Designing a nanobody against bacterial archease

The surface this nanobody covers on bacterial archease combines the end of a helix, parts of strands and neighbouring loops, with both charged and hydrophobic side chains. All structures and binding changes described here are a model's predictions, not laboratory observations.

Target sequence: MKKYEIFDHTADMGVRVFGRTVEEVFVNAAYALFDQWTDLRKVRKQISQEISIRGSDREDLLIRWLGELLFLGESRGFLFKEFTIRRLDSTSLRAIARGEIFDPSRHSFKTEIKAVTYHQVEVKEVDGKWEGRVIFDI

Starting binder: QVQLVESGGGLVQAGGSLRLSCVVSGSISGIYLIGWYRQAPGKQRELVAAIFPDDTTNYVDSVKGRFTISKDNAKKTVYLQMNSLKPEDTADYFCNLMLLRSGNEQVWGQGTQVTVSS

Folding the sequences together gives this model.
Amino acid sequence: MKKYEIFDHTADMGVRVFGRTVEEVFVNAAYALFDQWTDLRKVRKQISQEISIRGSDREDLLIRWLGELLFLGESRGFLFKEFTIRRLDSTSLRAIARGEIFDPSRHSFKTEIKAVTYHQVEVKEVDGKWEGRVIFDI
Amino acid sequence: QVQLVESGGGLVQAGGSLRLSCVVSGSISGIYLIGWYRQAPGKQRELVAAIFPDDTTNYVDSVKGRFTISKDNAKKTVYLQMNSLKPEDTADYFCNLMLLRSGNEQVWGQGTQVTVSS
Repeated sequence: MKKYEIFDHTADMGVRVFGRTVEEVFVNAAYALFDQWTDLRKVRKQISQEISIRGSDREDLLIRWLGELLFLGESRGFLFKEFTIRRLDSTSLRAIARGEIFDPSRHSFKTEIKAVTYHQVEVKEVDGKWEGRVIFDI
Repeated sequence: QVQLVESGGGLVQAGGSLRLSCVVSGSISGIYLIGWYRQAPGKQRELVAAIFPDDTTNYVDSVKGRFTISKDNAKKTVYLQMNSLKPEDTADYFCNLMLLRSGNEQVWGQGTQVTVSS
């Protein structure tokens, strides 16, 4: 099963995310974010970052999850490639993100993501599997 | 122009300690990260520890609990305290400053050699 796909949304980037569980949608959404940003084949797993997020519902939680990851990327230079969900319920998330600090001699940026937006965000069950939708501002 | 000068390397017995210093000169505009990297002969340079503008720190797993990164803003100096040193810590150690959000700009020091004998 593919993790995500891109769709056109005016001047922004739409991402549809697939998973067998809601946890897998959150993991694959995070993967999609960094897969747009850099070549993940060149990212090593040398550091781990614990992340704890609260939100009002699953859609809010997804946006806050991706927003925190984007913030860590921009403010701390983290490039994450692997994500483990420790706990996920309708209003909270605890996770580990693994990757490394950006190194200009080994990494290059592909597409800049300016923000993760609430526009048209959705997390739903479809035919016994899960799908997510998020719009990135580019 | 920003310059970084490392000092404090040397020869030490396994189990010993060293403190590396990185003095930063010049003016820096923007948000930046300072880190210590090391390179053993024939190996790729790797991160050891980093300190962020808000004083949070990160370490690679192999040095957690043994190494401590810190800074003294008044002296424009970043330190790496290395305790419980092992022969596998032998490397050239480099201070690095990376401007965040600009993406590609970084400055390297010339390095200081650390040799840990068994």

Numbering is sequential along each chain, with no antibody scheme. Substitutions are always in the binder, either in its framework or in its binding loops, CDR1 to CDR3. Each mutant is made from, and compared with, the baseline, meaning the best design so far.

1. In CDR2, Phe52 rests against target Arg76 and Phe78, and Asp54 forms a salt bridge with that arginine; Gly103 in CDR3 has no steady partner. Is Phe52→Tyr/Asp54→His/Gly103→Tyr a gain, a loss or a wash? Prediction: a loss. The model cannot place this mutant reliably. Removing the negative charge beside the arginine is a plausible cause, but the substitutions cannot be judged separately.

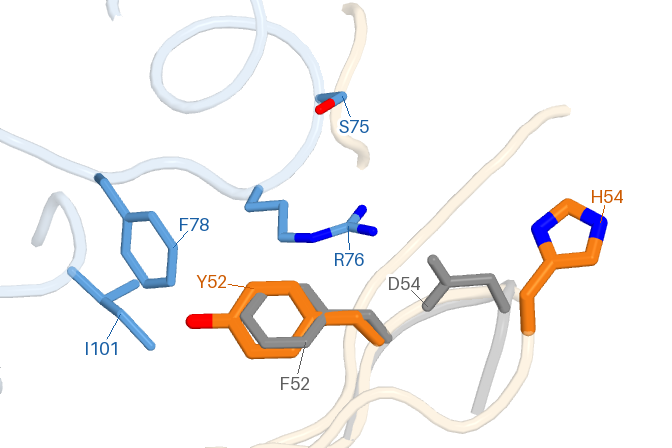
Phe52→Tyr and Asp54→His laid onto the baseline pose near target Ser75, Arg76, Phe78 and Ile101, with old side chains gray, new ones orange and target residues blue. Each close-up shows one of several predicted models, with close polar atoms joined by dashes; a bond that most other predictions lack is treated as absent in the text.

2. Leu33 in CDR1 touches target Ile101, while in CDR2 Asp54 pairs with target Arg76 and Asn58 meets target Phe78. Does Leu33→Ser/Asp54→Leu/Asn58→Lys hurt binding? Prediction: yes, it hurts. The binding position becomes uncertain. Trading an acid for leucine and adding a lysine may suit the arginine's neighbourhood poorly, though the serine could also contribute.

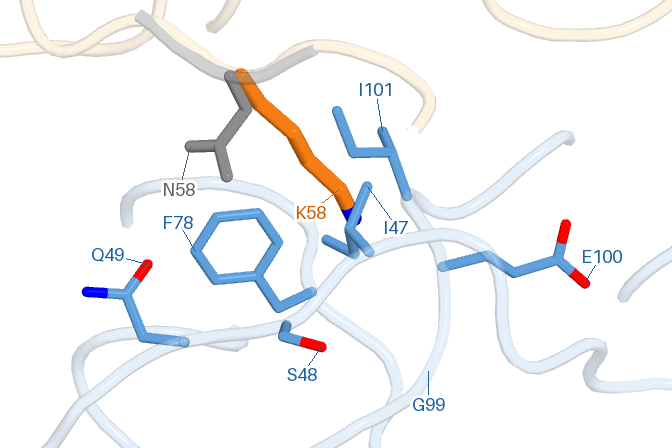
Asn58→Lys laid onto the baseline pose, with target Ile47, Gln49, Phe78 and Ile101.

3. Tyr59 in CDR2 only grazes target Ile47. Does binding survive Tyr59→Phe intact? Prediction: yes, essentially intact. Phenylalanine brushes target Gln46 and Ile47, and binder Arg101 loses contact with target Glu74. The tyrosine hydroxyl seems to matter little, and the baseline stays.

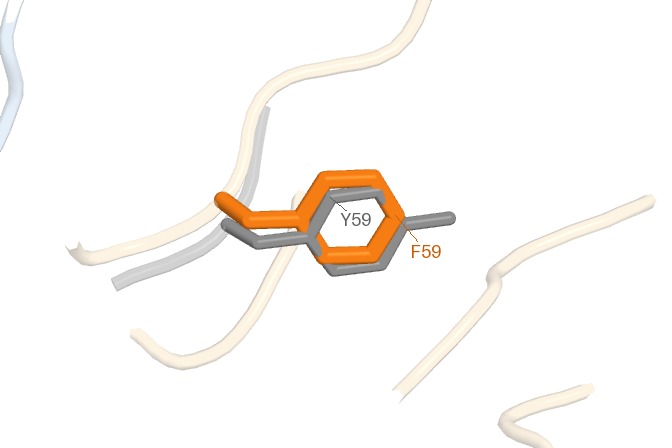
Tyr59→Phe, with no target residue close enough to be drawn.

4. Met98 in CDR3 lies against Phe102 and Pro104 in a target loop. Would Met98→Leu make the binder worse or better? Prediction: better. Leucine keeps the same partners. It is similar in size but less flexible, so it may settle against these rings at a lower cost. This mutant becomes the baseline.

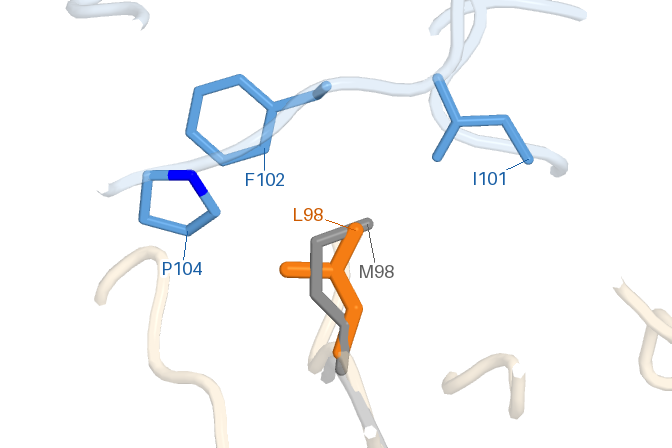
Met98→Leu beside target Ile101, Phe102 and Pro104.

5. Asp54 offers its carboxylate to Arg76 in the target's helix. In which direction, if any, does Asp54→Gln move binding? Prediction: steeply downward. No dependable arrangement of the complex emerges. Glutamine can form hydrogen bonds, but it is longer and neutral, which suggests that polarity alone cannot replace the salt bridge.

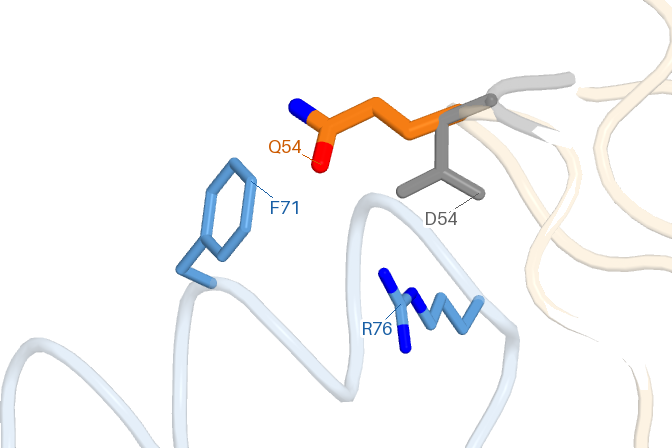
Asp54→Gln laid onto the baseline pose, with target Phe71 and Arg76.

6. The baseline retains the pairing of Asp54 with target Arg76. Is Asp54→Ser a gain, a loss or a wash? Prediction: a large loss. The placement is again unreliable. Serine is too small to crowd the site, so the missing charge is the likeliest explanation it shares with glutamine.

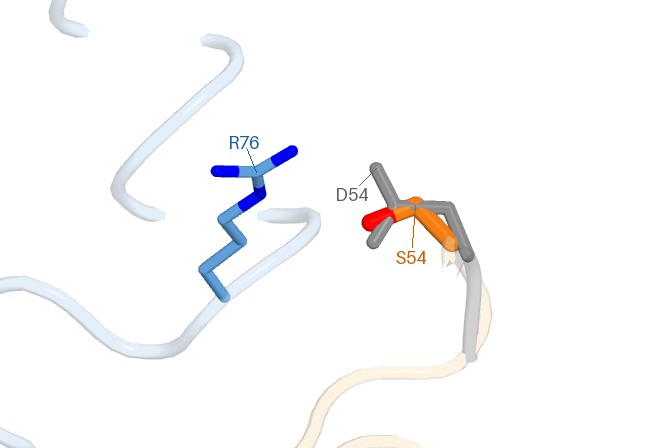
Asp54→Ser laid onto the baseline pose, with target Arg76.

7. Leu98 sits against target Phe102 and Pro104. Does Leu98→Trp hurt binding? Prediction: yes, severely. The model finds no trustworthy fit. Methionine and leucine are both accommodated here, so the broad, rigid indole probably needs more room than the site allows.

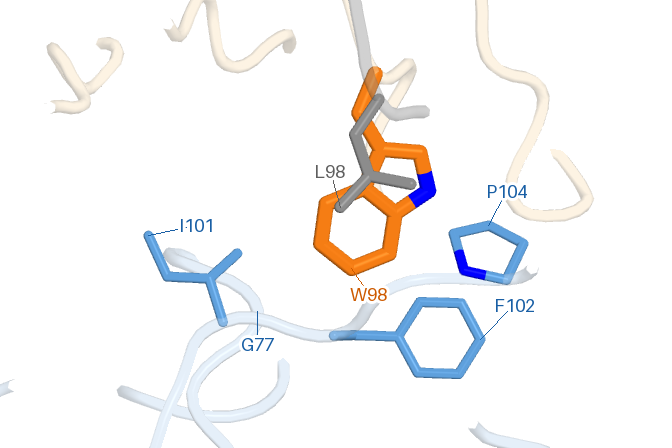
Leu98→Trp with target Gly77, Ile101, Phe102 and Pro104.

8. The ring of Phe52 leans on target Arg76 and Phe78. Does binding survive Phe52→Glu intact? Prediction: no, it weakens greatly. The binder's position is left in doubt. An acid near arginine may look attractive, but this spot seems to need a hydrophobic face, and partly burying a carboxylate is costly.

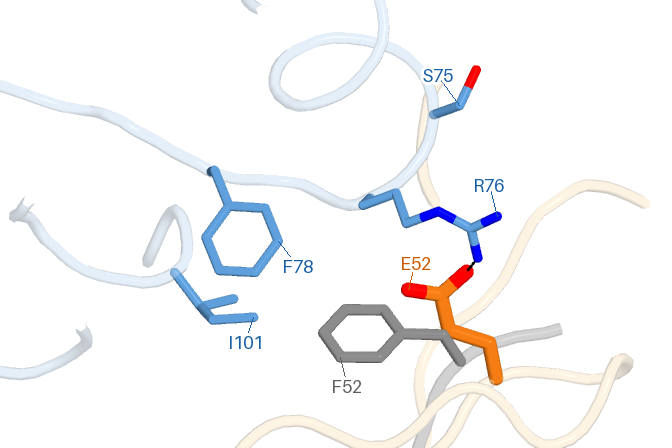
Phe52→Glu with target Ser75, Arg76, Phe78 and Ile101.

9. Pro53 in CDR2 has no lasting contact with the target. Would Pro53→Val make the binder worse or better? Prediction: neither. Valine finds no steady partner either. Elsewhere, binder Leu100 reaches target Gly77 while binder Phe52 slips off target Phe78, shifts that may offset each other. The baseline keeps proline.

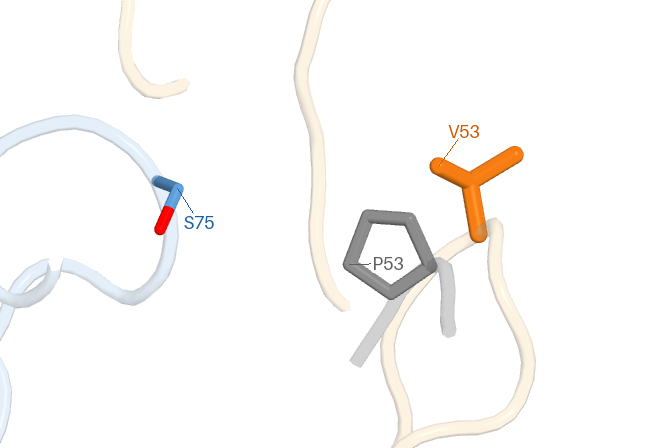
Pro53→Val near target Ser75.

10. Beside the uninvolved Pro53, Asp54 bridges to target Arg76, and in this baseline Thr56 also touches and hydrogen-bonds to that arginine. Which way, if any, does Pro53→Tyr/Asp54→Ala/Thr56→Gln move binding? Prediction: far downward. The modelled complex is too uncertain to read contacts from. Losing the aspartate could be enough, judging by the single substitutions, but the other changes may add to it.

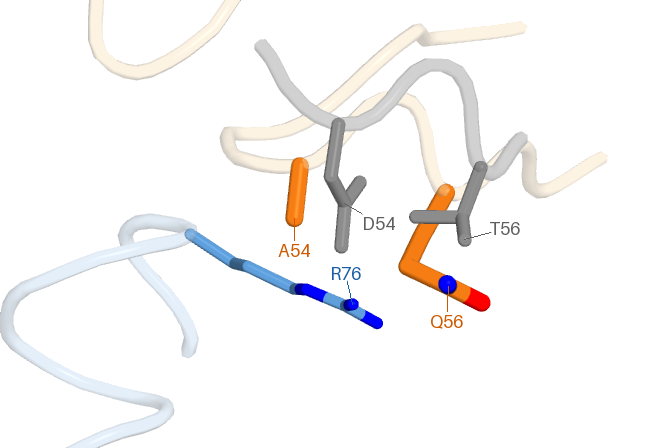
Thr56→Gln and Asp54→Ala laid onto the baseline pose, with target Arg76.

11. Ile31 in CDR1 makes no consistent target contact in this baseline. Is Ile31→Val a gain, a loss or a wash? Prediction: a wash. Valine is equally unengaged, so trimming one carbon probably takes little from the interface. Isoleucine stays.

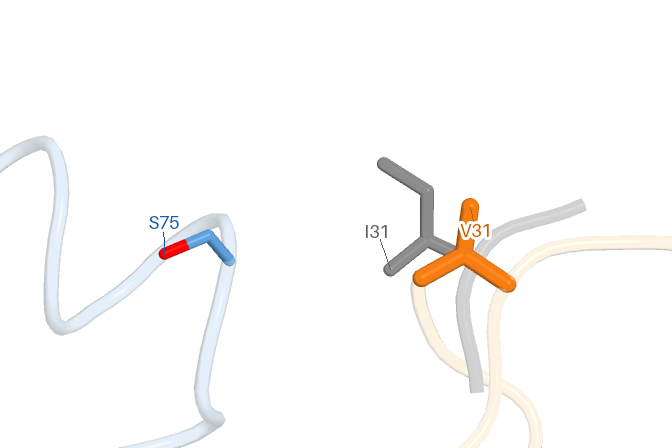
Ile31→Val near target Ser75.

12. Asn58 sets a polar amide against Phe78 on a target strand. Does Asn58→Val hurt binding? Prediction: no, it helps. Valine touches both Phe78 and Ile47 of the target, and a small nonpolar side chain likely suits this oily pair better. Binder Leu100 also gains target Gly77, while binder Phe52 loses target Phe78. Val58 joins the baseline.

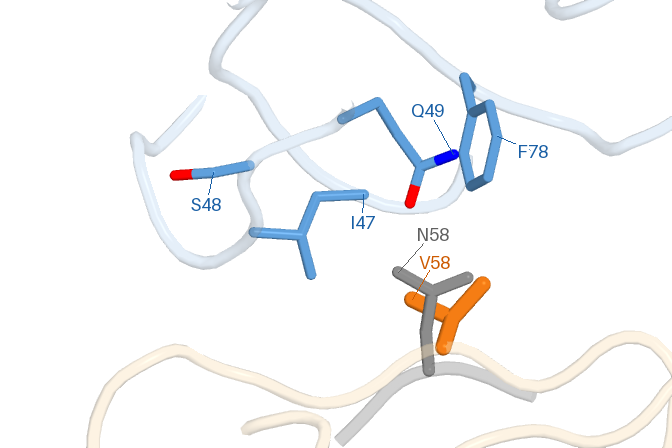
Asn58→Val with target Ile47, Ser48, Gln49 and Phe78.

13. The binder's Asn104, in CDR3, now lies against target Phe102. Does binding survive Asn104→Ile intact? Prediction: yes, with little change. Isoleucine keeps that contact and adds target Phe109. The contacts do not explain why this extra hydrophobic packing brings no benefit, and the substitution is not kept.

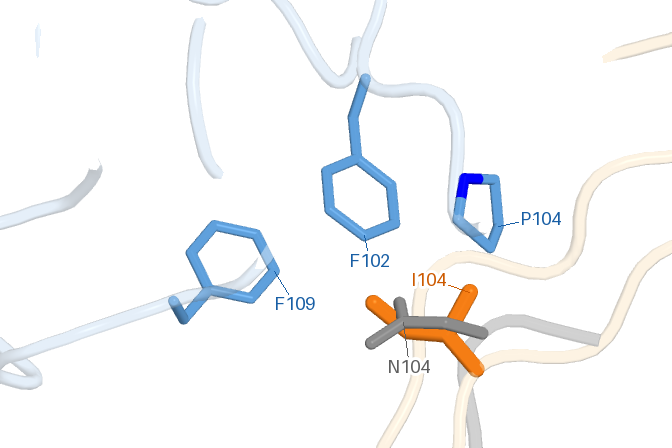
Asn104→Ile with target Phe102, Pro104 and Phe109.

14. Asp54 pairs with target Arg76, Leu98 covers target Phe102 and Pro104, and Leu100 in CDR3 meets target Arg76 and Gly77. Would Asp54→Ala/Leu98→Glu/Leu100→Asp make the binder worse or better? Prediction: much worse. No credible docking remains. The mutant removes the bridging acid and puts charges where leucines were packed; any of these changes could be responsible.

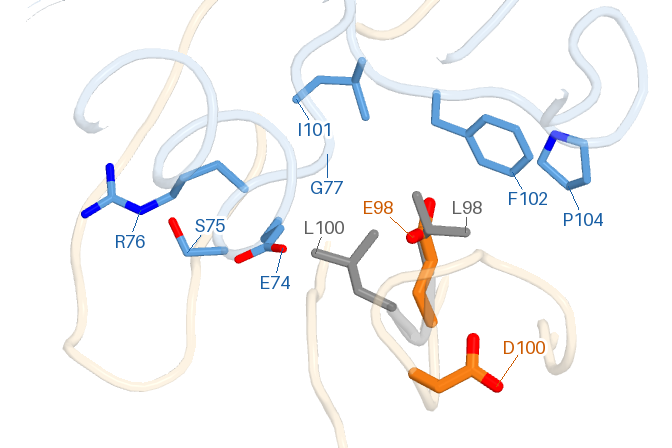
Leu100→Asp and Leu98→Glu with target Arg76, Gly77, Phe102 and Pro104.

15. Asp54 still holds its salt bridge to target Arg76. In which direction, if any, does Asp54→Ile move binding? Prediction: sharply downward. Isoleucine makes only glancing contact with the arginine. A hydrocarbon cannot complement that positive charge, consistent with what the neutral polar replacements suggest.

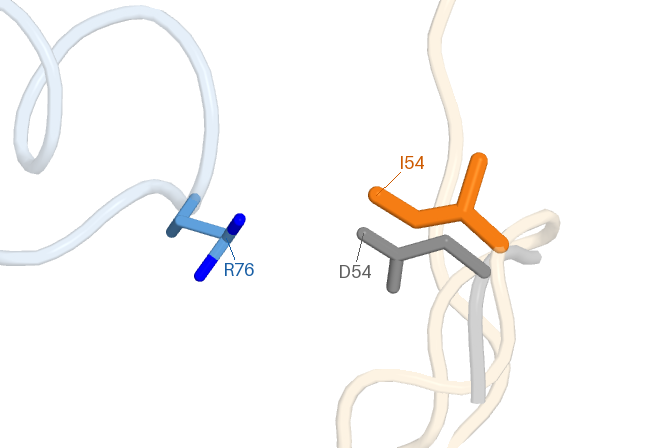
Asp54→Ile beside target Arg76.

16. Leu33 reaches from CDR1 to Ile101 in the target's loop. Is Leu33→Val a gain, a loss or a wash? Prediction: a gain. The shorter valine has no steady target contact, but binder Phe52 regains target Phe78. The benefit may be indirect, with reduced bulk letting the ring settle. Val33 is carried forward.

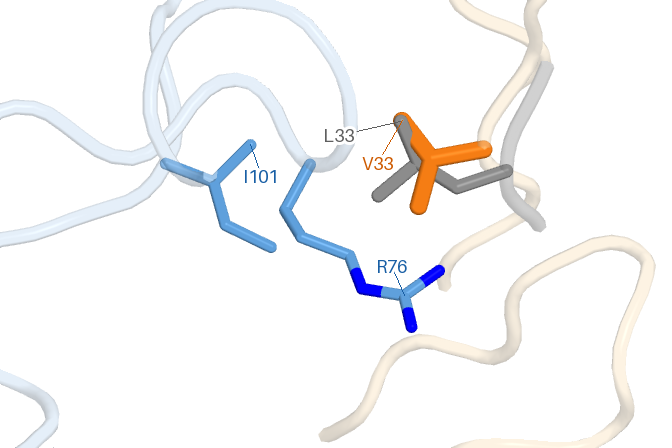
Leu33→Val with target Arg76 and Ile101.

17. Ile34 in CDR1 has no regular target partner, Thr56 touches and hydrogen-bonds to target Arg76, and Asn104 rests on target Phe102. Does Ile34→Leu/Thr56→Asp/Asn104→Gly hurt binding? Prediction: no, it helps. Asp56 stays against the arginine and forms a salt bridge with it. Leu34 remains unengaged, and Gly104 only skims target Phe102 and Pro104. The added charge pairing is an appealing explanation, but no mutant isolates it. All three substitutions enter the baseline.

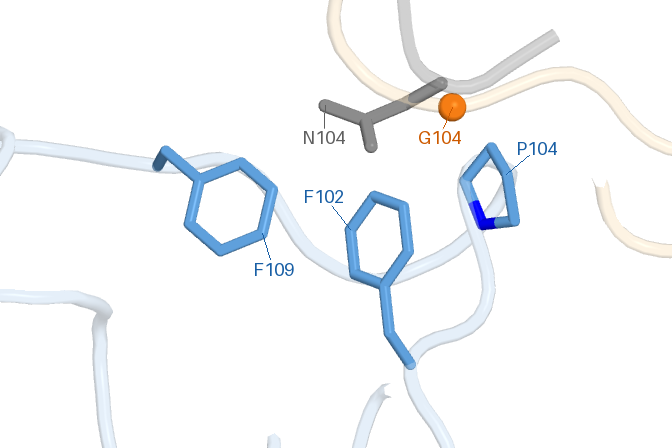
Asn104→Gly with target Phe102, Pro104 and Phe109.

18. In this baseline, Ile31 touches target Ser75, Asp54 shares target Arg76 with Asp56, and Gly103 lightly brushes target Phe102. Does binding survive Ile31→Leu/Asp54→Trp/Gly103→Val intact? Prediction: no, it weakens greatly. Leu31 and Val103 have no steady partners, and Trp54 merely grazes target Ser75. Binder Leu100 loses target Gly77, although binder Arg45 gains a backbone hydrogen bond to target Arg44. Asp56 may be unable to stand in for Asp54, but the accompanying substitutions leave that uncertain.

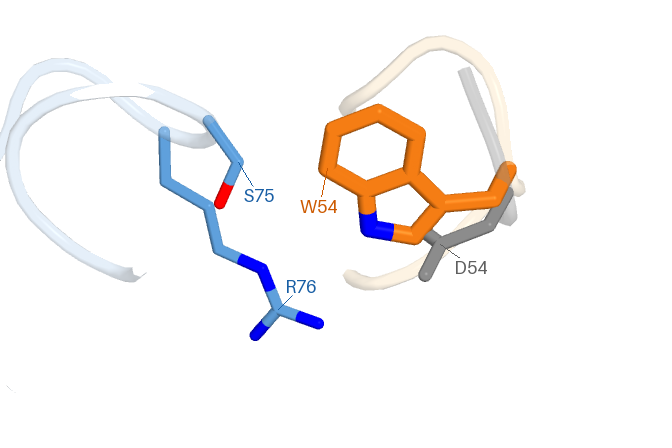
Asp54→Trp with target Ser75 and Arg76.

The best design overall is mutant 17, which carries Leu33→Val/Ile34→Leu/Thr56→Asp/Asn58→Val/Met98→Leu/Asn104→Gly. It is predicted to bind far better than the starting nanobody, and its interface is modelled with confidence.

Final binder: QVQLVESGGGLVQAGGSLRLSCVVSGSISGIYVLGWYRQAPGKQRELVAAIFPDDDTVYVDSVKGRFTISKDNAKKTVYLQMNSLKPEDTADYFCNLLLLRSGGEQVWGQGTQVTVSS

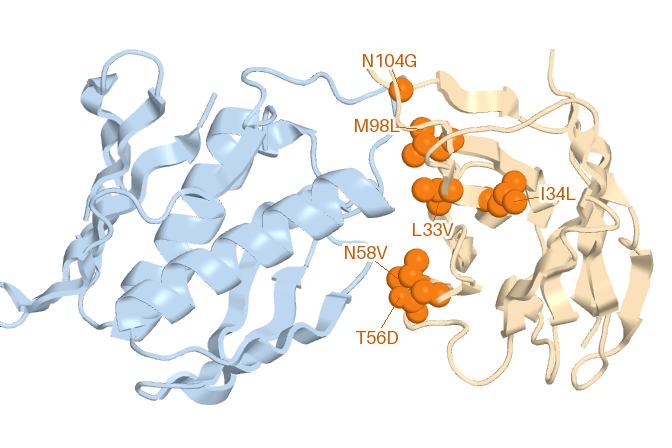
The whole final complex, with the target pale blue, the binder pale orange and side chains that differ from the start as orange spheres.

What does this target want from a binder? Above all, the predictions favor an acidic partner for target Arg76. Aspartate at binder position 54 is preferred to every replacement tried, though glutamate is untested. A second aspartate at 56 is part of the best design, with its own share of the improvement unknown.

Around that charge pairing, the predictions favor well-fitted hydrophobic side chains: binder Phe52 against target Arg76 and Phe78, Val58 against target Ile47, and Leu98 against target Phe102 and Pro104. At binder position 33 they prefer valine to the longer leucine. The final model also places binder Leu100 on target Arg76 and Gly77, and binder Ile31 on target Ser75. Unaltered supporting contacts join binder Gln44 to target Arg44, binder Leu47 to target Ile101, binder Val60 to target Gln46, and binder Gln106 to target Asp103 and Pro104.

The predictions argue against neutralizing binder position 54, putting glutamate in place of the ring at 52, or enlarging 98 to tryptophan. Valine at 31 or 53, phenylalanine at 59 and isoleucine at 104 are tolerated but offer no computed advantage, so an added contact alone is not a reason to expect tighter binding.